# Nanobody variants against microsporidian LSm1

The surface covered by the nanobody was mostly β-strand, with adjoining loop and helical residues, and it mixed hydrophobic side chains with charged ones. It belongs to U6 snRNA-associated Sm-like protein LSm1 from Microsporidia. Every structure and binding outcome described here was computed, and none was measured.

Target sequence: MASGDFDDTRDYEKYLEQEVVVMLRDGRYLYGVMKSFDQFNSVTLDGVIERIFHDTRYAERRHELFIIRGENITMIGLSPPDVEEGLEQADFWALKNEILGL

Starting nanobody sequence: EVQLVESGGGVVQPGGSLRLSCAASGFTFSEYSMYWYRQAAGIERELIASILLGGITRYVDSVKGRFTISRDNSENTMYLQMNSLRAEDTGLYYCARLPDNGAVSPDPSPDDMLYWGQGTLVTVSS

In silico complex, binder last:
């Protein structure tokens, strides 16, 4: 009887003031605290770690704030910004240029 | 074709004011955050102010309280009102836009920008 088929992944209220990870369509991961969302699932994050991954390497940058349009969000979840063991940290611009084929 | 054209630079005495404009074309201006950078001789470009979607503005400490960023979406123009100008404000002033509007921050690196204007020169002479 209960209609739990559309779960609360579309109801971002539970993420407010929580540590989240936002996976973007372009392959970036944004870790931060969600401060707001709107009816189109656009999101504002505070205290952001921007991460990119390539093969067994990752790179990251920090930002005060991100505003993310909902159409670019693939997934959101509750997550602290821990990095999986075994990954090697690389320089951000070097790894980004490698991903872009530059 | 995206174009950004700065204007309003000039020579001004310390304590004076200038208003810079950045005229934008070739994209839906109202959908993008916009940024002002400046470059003094021998120094890398530095972000000085940002205006994000939703009206959020940010300033570096050296200009807080003296500079005001604003925009007029109906005129496709961003502004920088500069008051109480100092000699260290001398430099080329650029407006800039990111490659896309999908995920933006108030303090991007200059290397994140895809589009730049040609710059407008501000000289504060004592």

Residues are numbered sequentially along each chain, without an antibody scheme. In the starting model, binder CDR3 residues 102–106 ran along target strand L65–I68 and the following loop residue, R69. Binder D111 and D112 lay against W93 on a target helix, while CDR2 reached target E64 and I67. Each nanobody mutant was built from, and compared with, the best design so far, termed the incumbent.

## 1. R58Q/D107K/D111N

In CDR2, R58 formed a salt bridge with target E64. In CDR3, D107 grazed target H63 and E64, and D111 rested against target W93. The triple mutant's predicted affinity was lower than the incumbent's. It could not be placed reliably on the target, so its contacts were unknown. Loss of the salt bridge or of negative charge in CDR3 may have contributed, but the mutations were not separated.

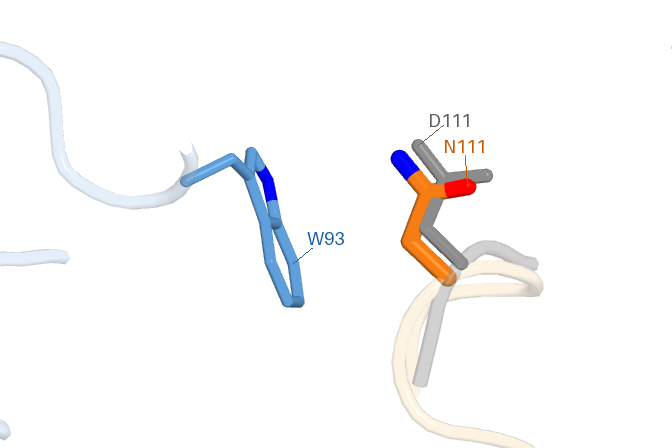
Binder mutation D111N beside target W93, with the old side chain in gray, the new one in orange and the target in blue. These views use one predicted model apiece and draw its polar contacts as dashes; only those that persist from model to model count as bonds in the text.

## 2. S105V

S105 of CDR3 sat against the target strand residues H63 and F66. S105V was predicted to render the binder far less potent at binding the target. No dependable pose emerged. Valine is β-branched and has no hydroxyl, so it may have crowded a site suited to a smaller residue.

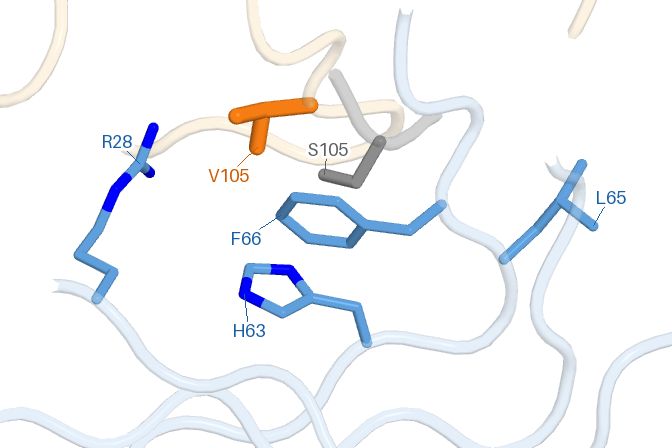
Binder mutation S105V with target R28, H63, L65 and F66.

## 3. V104K

The backbone of V104, in CDR3, was hydrogen-bonded to that of target I67. Where V104K was made, predicted affinity fell steeply, and the binding geometry became uncertain. Lysine can form the same backbone bond, but it favors an extended strand less than valine does and would have brought a charge near a hydrophobic target residue.

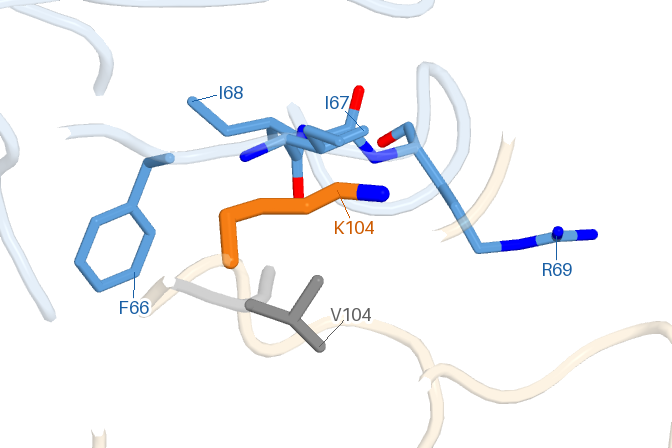
Binder mutation V104K, laid onto the earlier design's pose, with target F66, I67, I68 and R69.

## 4. D100N

D100 of CDR3 had no consistent contact with the target. The binder bearing D100N was predicted to perform like the incumbent. N100 brushed target D26, and binder A103 gained a backbone hydrogen bond to target R28. These additions apparently counted for little, and the mutation was not kept.

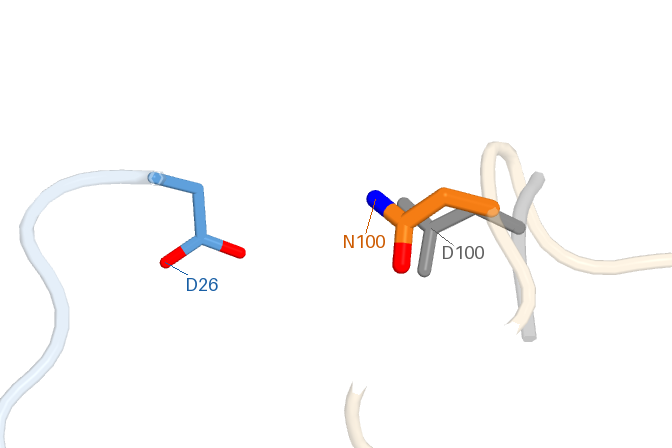
Binder mutation D100N with target D26.

## 5. D107N

D107 lay at the rim of the interface, only just reaching target H63 and E64. The D107N mutant had a computed affinity similar to the incumbent's. Asparagine made no lasting target contact, suggesting that neither the charge nor the marginal contacts mattered much in this background. D107 was retained.

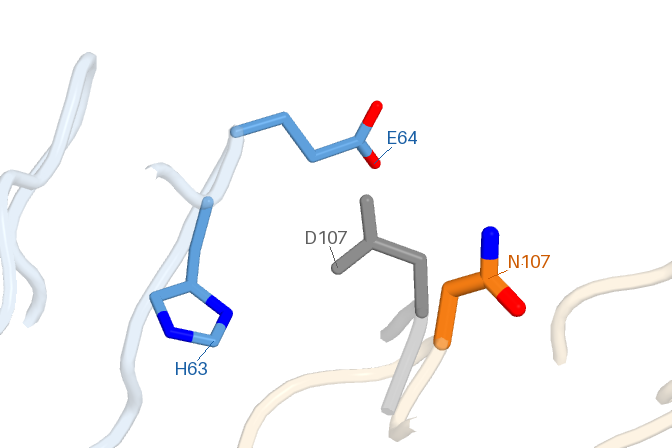
Binder mutation D107N with target H63 and E64.

## 6. D112I

D112 of CDR3 formed salt bridges with target R61 and K96 and lay against target W93. D112I rendered the binder much less potent in the prediction, which gave no reliable complex. Isoleucine could offer the tryptophan a nonpolar surface but could not pair with either basic residue, so loss of the carboxylate was the likely cause.

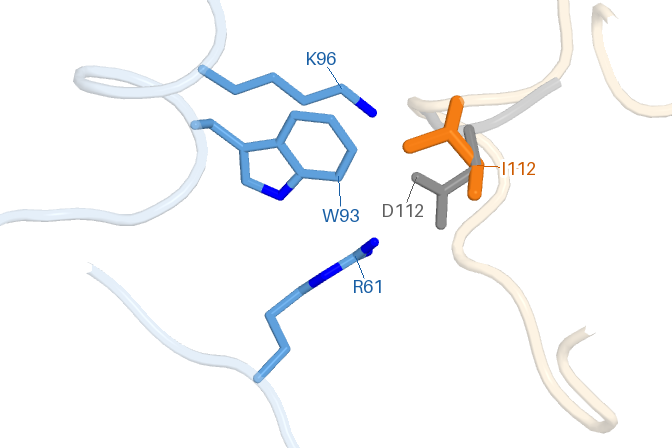
Binder mutation D112I, laid onto the earlier design's pose, with target R61, W93 and K96.

## 7. D111E

The neighboring acid, D111, leaned on target W93. With D111E in place, modelled affinity climbed, and this mutant became the incumbent. E111 kept the tryptophan contact. Elsewhere, binder R58 settled against target E64, and binder D107 gained packing and a hydrogen bond with target H63. The extra methylene may have let the loop seat better while preserving its charge.

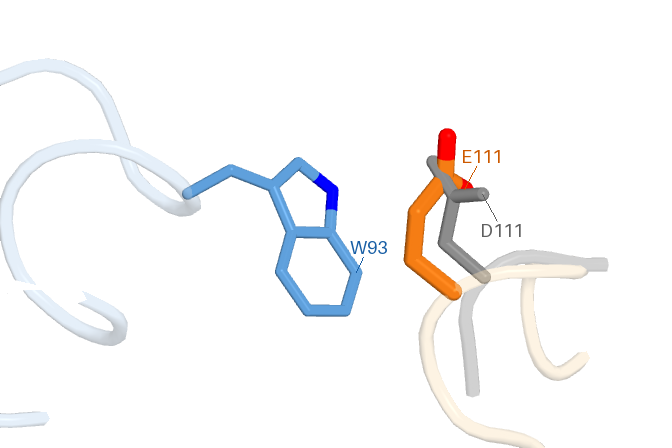
Binder mutation D111E with target W93.

## 8. L98P

L98, near the base of CDR3, made no persistent target contact. The binder bearing L98P was predicted to underperform the incumbent by a wide margin, and its position on the target was unresolved. Proline restricts the backbone and removes an amide hydrogen, so it may have distorted the stem supporting the binding loop.

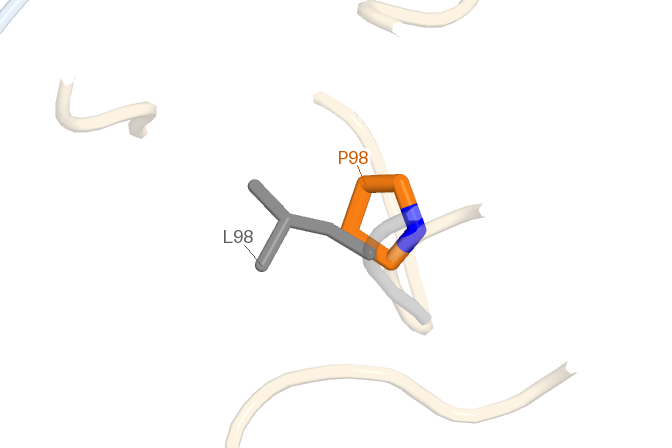
Binder mutation L98P, with no target residue near enough to be drawn.

## 9. S33A

S33 lay in CDR1 and did not steadily engage the target. Predicted affinity was higher for S33A than for the incumbent, and the mutation was carried forward with D111E. A33 had no regular target partner either, so the contacts did not explain the gain.

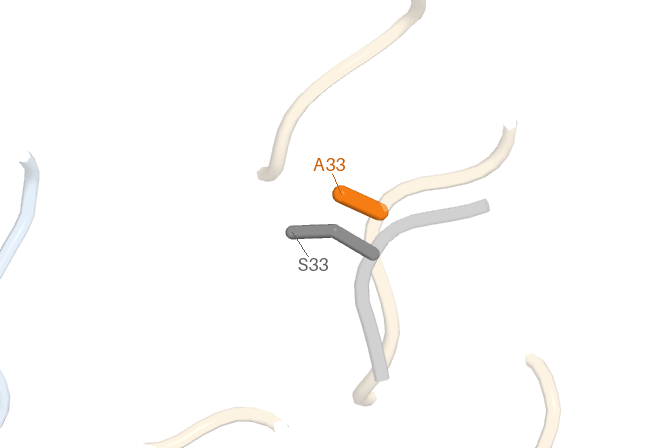
Binder mutation S33A, with no target residue near enough to be drawn.

## 10. P99A/G102Y/P106S

Within CDR3, P99 had no stable target contact, G102 shared a backbone hydrogen bond with target R69, and P106 rested on target L65. P99A/G102Y/P106S was predicted to make the binder more potent, and all three mutations joined the incumbent.

A99 remained without a partner. Y102 kept the backbone bond and lay against target R69 and the helical N72. S106 still touched target L65 and now hydrogen-bonded to its backbone through both main chain and hydroxyl. Binder A103 lost its packing with target I68, while binder D107 gave up its hydrogen bond to target H63 and moved against the like-charged target E64. Serine has the amide hydrogen that proline lacks, so longer strand pairing was a plausible benefit, although no mutation could be credited alone.

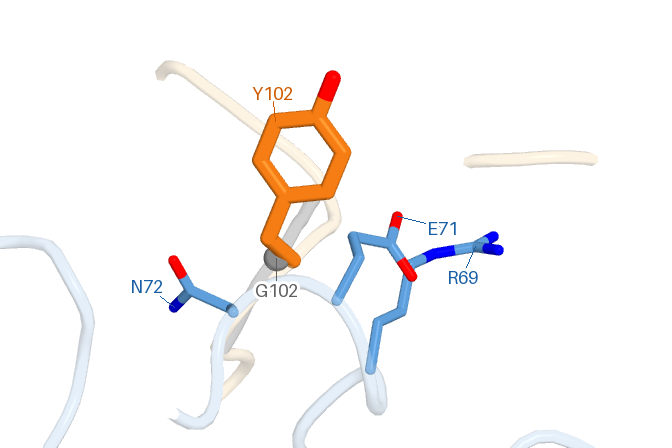
Binder mutation G102Y with target R69, E71 and N72.

## 11. V104K

In the remodelled loop, V104 still paired with the backbone of target I67. When V104K was made in this background, expected affinity dropped sharply. This time the contacts could be read: K104 retained the backbone bond and lay against target I67. That bond was therefore insufficient, and the penalty probably came from lysine's bulk or charge beside a nonpolar residue.

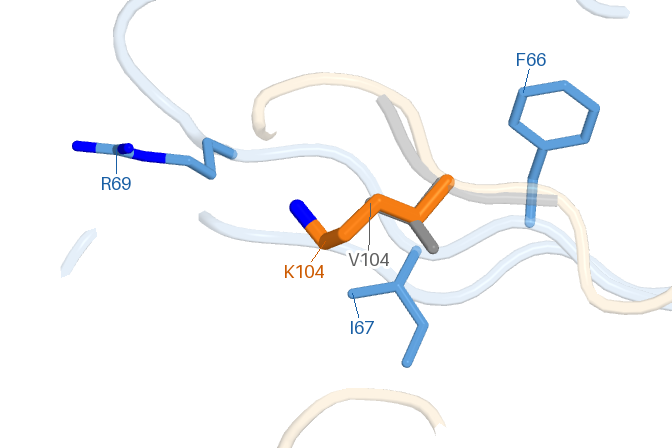
Binder mutation V104K with target F66, I67 and R69.

## 12. L53Y/S105A/D112E

L53 of CDR2 skimmed target I67. S105 touched target H63 and F66 and hydrogen-bonded to the histidine, while D112 paired with target R61 and contacted target W93. The binder bearing all three mutations underperformed the incumbent in predicted binding.

Y53 lay against target I67 and R69, and A105 kept its packing without the hydrogen bond. E112 preserved the salt bridge and tryptophan contact but approached the acidic target E50. Binder E31 and D107 gained hydrogen bonds to target R69 and H63, respectively, whereas binder S109 lost one to target R61 and binder R58 lost packing with target E64. The missing hydroxyl or the repulsion between acids may have outweighed the new contacts, but their effects were not isolated.

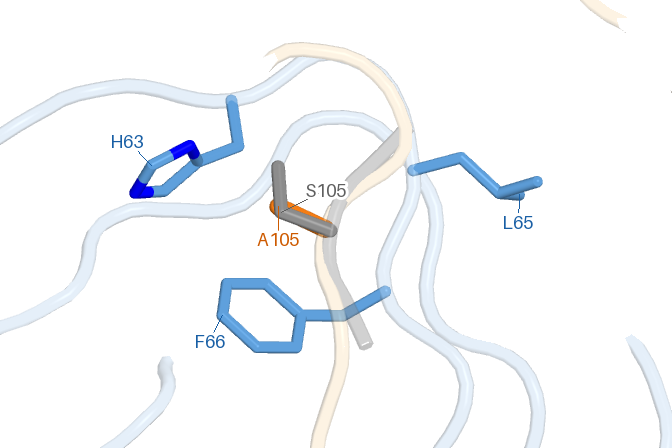
Binder mutation S105A with target H63, L65 and F66.

## 13. R58L

R58 both lay against and formed a salt bridge with E64, in a target loop. R58L left the binder neither more nor less potent in the prediction and was not adopted. Leucine maintained the packing without the charge pair. The salt bridge thus seemed dispensable, as is common where water competes for charged groups.

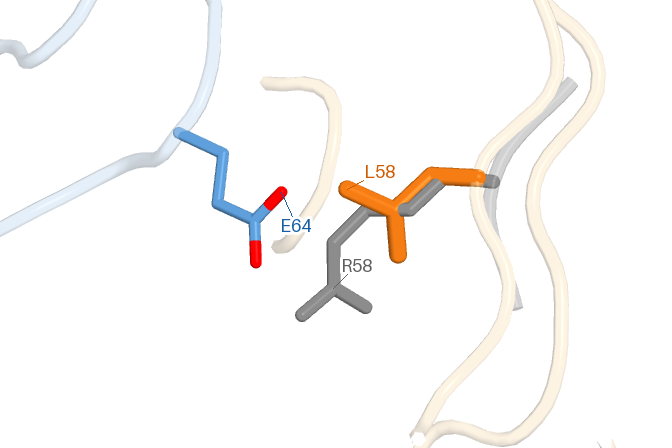
Binder mutation R58L with target E64.

## 14. D107R

D107 contacted target H63 and E64 and hydrogen-bonded to the latter's backbone, despite the two acids' like charges. Where D107R was introduced, computed affinity slipped. R107 formed a salt bridge with target E64, to which binder S106 also gained a hydrogen bond. However, position 107 lost its bond to the target backbone and its histidine contact, which may have been worth more than the charge pair.

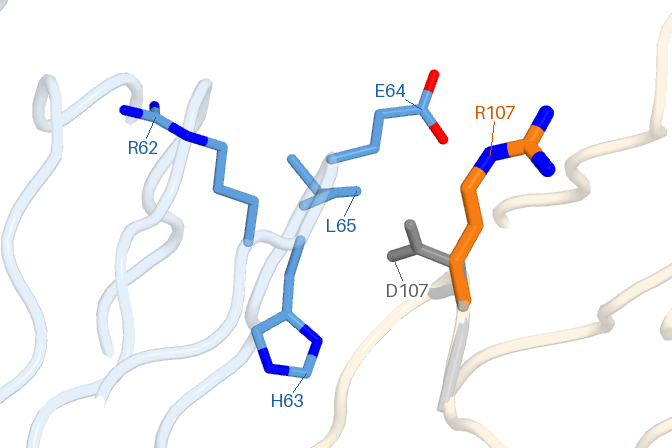
Binder mutation D107R with target R62, H63, E64 and L65.

## 15. S106R

S106 held the backbone of target L65 through its main chain and hydroxyl. The S106R mutant's predicted affinity was far below the incumbent's. R106 kept the main-chain bond and packing and added a salt bridge to target E64, while binder Y102 gained a hydrogen bond to target D26. The hydroxyl's bond was gone, however, and a long side chain probably fitted poorly so close to the target strand.

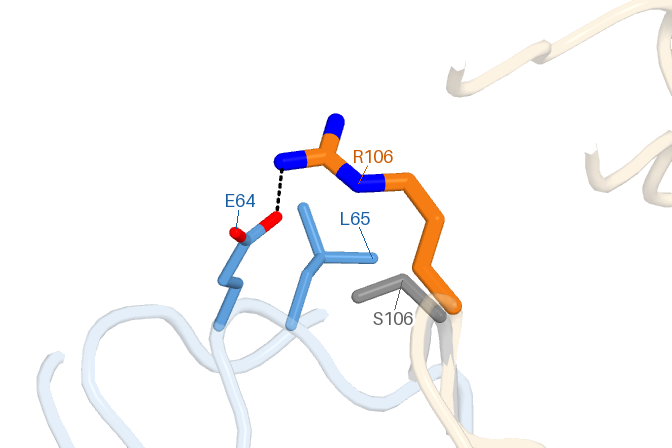
Binder mutation S106R with target E64 and L65.

## 16. R58K/V104Y/S106W

R58 paired with target E64, while V104 and S106 bonded to the backbones of target I67 and L65, respectively. R58K/V104Y/S106W was predicted to render the binder far less potent. K58 had no sustained target contact. Both main-chain pairings survived, with Y104 against target I67 and W106 against target E64 and L65, where it also hydrogen-bonded to the glutamate. Excess bulk along the strand would agree with the single mutants at 104 and 106, though the loss could not be apportioned.

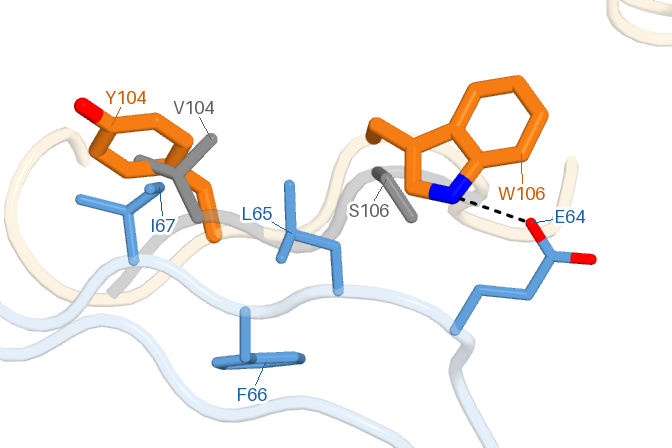
Binder mutations S106W and V104Y with target E64, L65, F66 and I67.

## 17. N101W/A103K/D107N

In CDR3, N101 grazed target R69, and A103 made light contact with target L24, R28, F66, I67, I68 and N72. D107 engaged target H63 and E64. With these three mutations, modelled affinity fell a long way, and the binder shifted on the target.

W101 lay against target R25, D26 and N72 and took over the backbone bond to target R69 from binder Y102, which now met target R28 and F66. K103 paired with the backbone of target I67, and N107 contacted only target E64. Binder E31 gained a salt bridge to target R69, but binder L52 and R58 lost their packing. The larger residues may have forced the loop out of register, with none individually implicated.

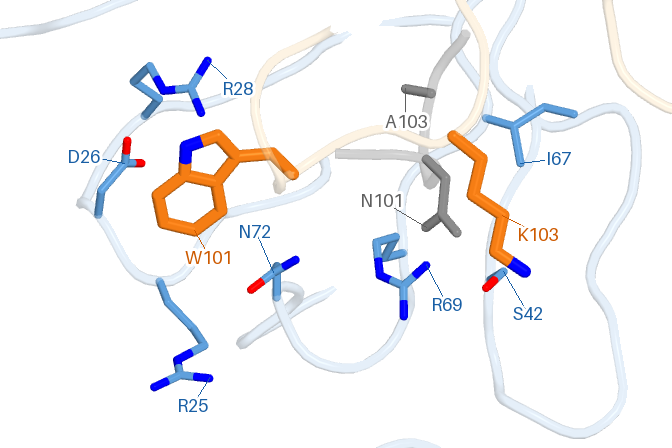
Binder mutations A103K and N101W, with the old binder laid onto the new pose, among target R25, D26, R28, S42, I67, R69 and N72.

## 18. Y102A

Y102 bonded to the backbone of target R69 and rested on target R69 and N72. The binder bearing Y102A was expected to bind much like the incumbent. A102 preserved the backbone bond and the asparagine contact, losing only the packing against arginine. The aromatic ring therefore appeared to contribute little, although tyrosine was retained.

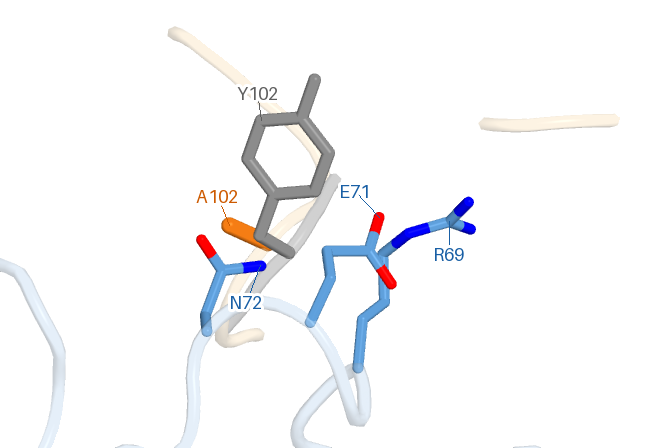
Binder mutation Y102A with target R69, E71 and N72.

## 19. R58N

R58 still supplied packing and a salt bridge to target E64. Where R58N was made, predicted affinity was essentially preserved. The shorter, neutral asparagine scarcely reached the glutamate, suggesting that even the packing at this position was of little value. The incumbent was unchanged.

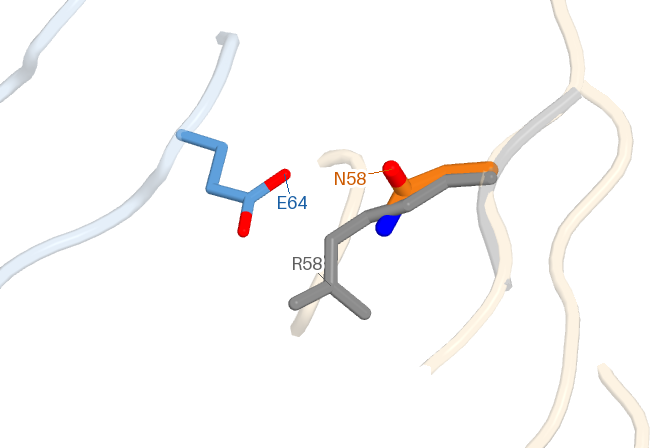
Binder mutation R58N with target E64.

## The best design and the target's preferences

The best design carried S33A/P99A/G102Y/P106S/D111E. It ranked far above the starting nanobody in predicted binding, and its interface was modelled with confidence.

Final sequence: EVQLVESGGGVVQPGGSLRLSCAASGFTFSEYAMYWYRQAAGIERELIASILLGGITRYVDSVKGRFTISRDNSENTMYLQMNSLRAEDTGLYYCARLADNYAVSSDPSPEDMLYWGQGTLVTVSS

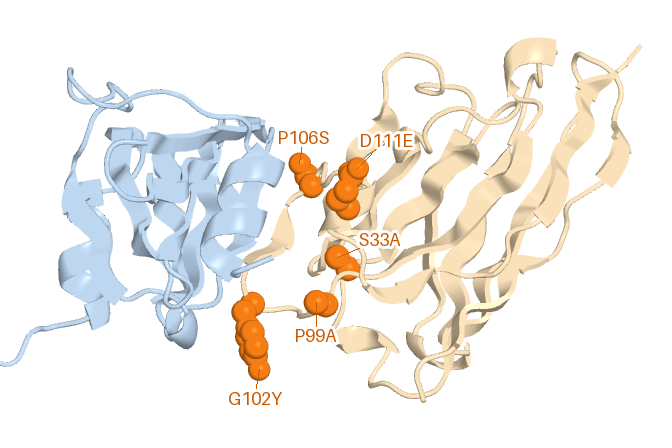
The whole final complex, with the target in pale blue, the binder in pale orange and side chains that differ from the start as orange spheres.

The predictions favored a CDR3 that paired with the target as a strand, with binder positions 102, 104 and 106 bonding to the backbones of target R69, I67 and L65. Compact side chains suited most of this stretch: valine at 104, serine at 105 against target H63 and F66, and serine at 106, where the hydroxyl also reached the target backbone. Aspartate was preferred to arginine at 107, despite the nearby target E64. At the second patch, the predictions favored binder E111 against target W93 and binder D112 paired with target R61. Alanine was preferred to serine at binder position 33, without direct contact. Position 102 accepted tyrosine or alanine, and position 58 accepted arginine, leucine or asparagine.

The predictions disfavored lysine at binder position 104, valine at 105, arginine at 106, isoleucine at 112 and proline at 98, as well as combinations that loaded the paired segment with large residues. New salt bridges to target E64 did not compensate for the loss of short side chains hydrogen-bonded to the target backbone.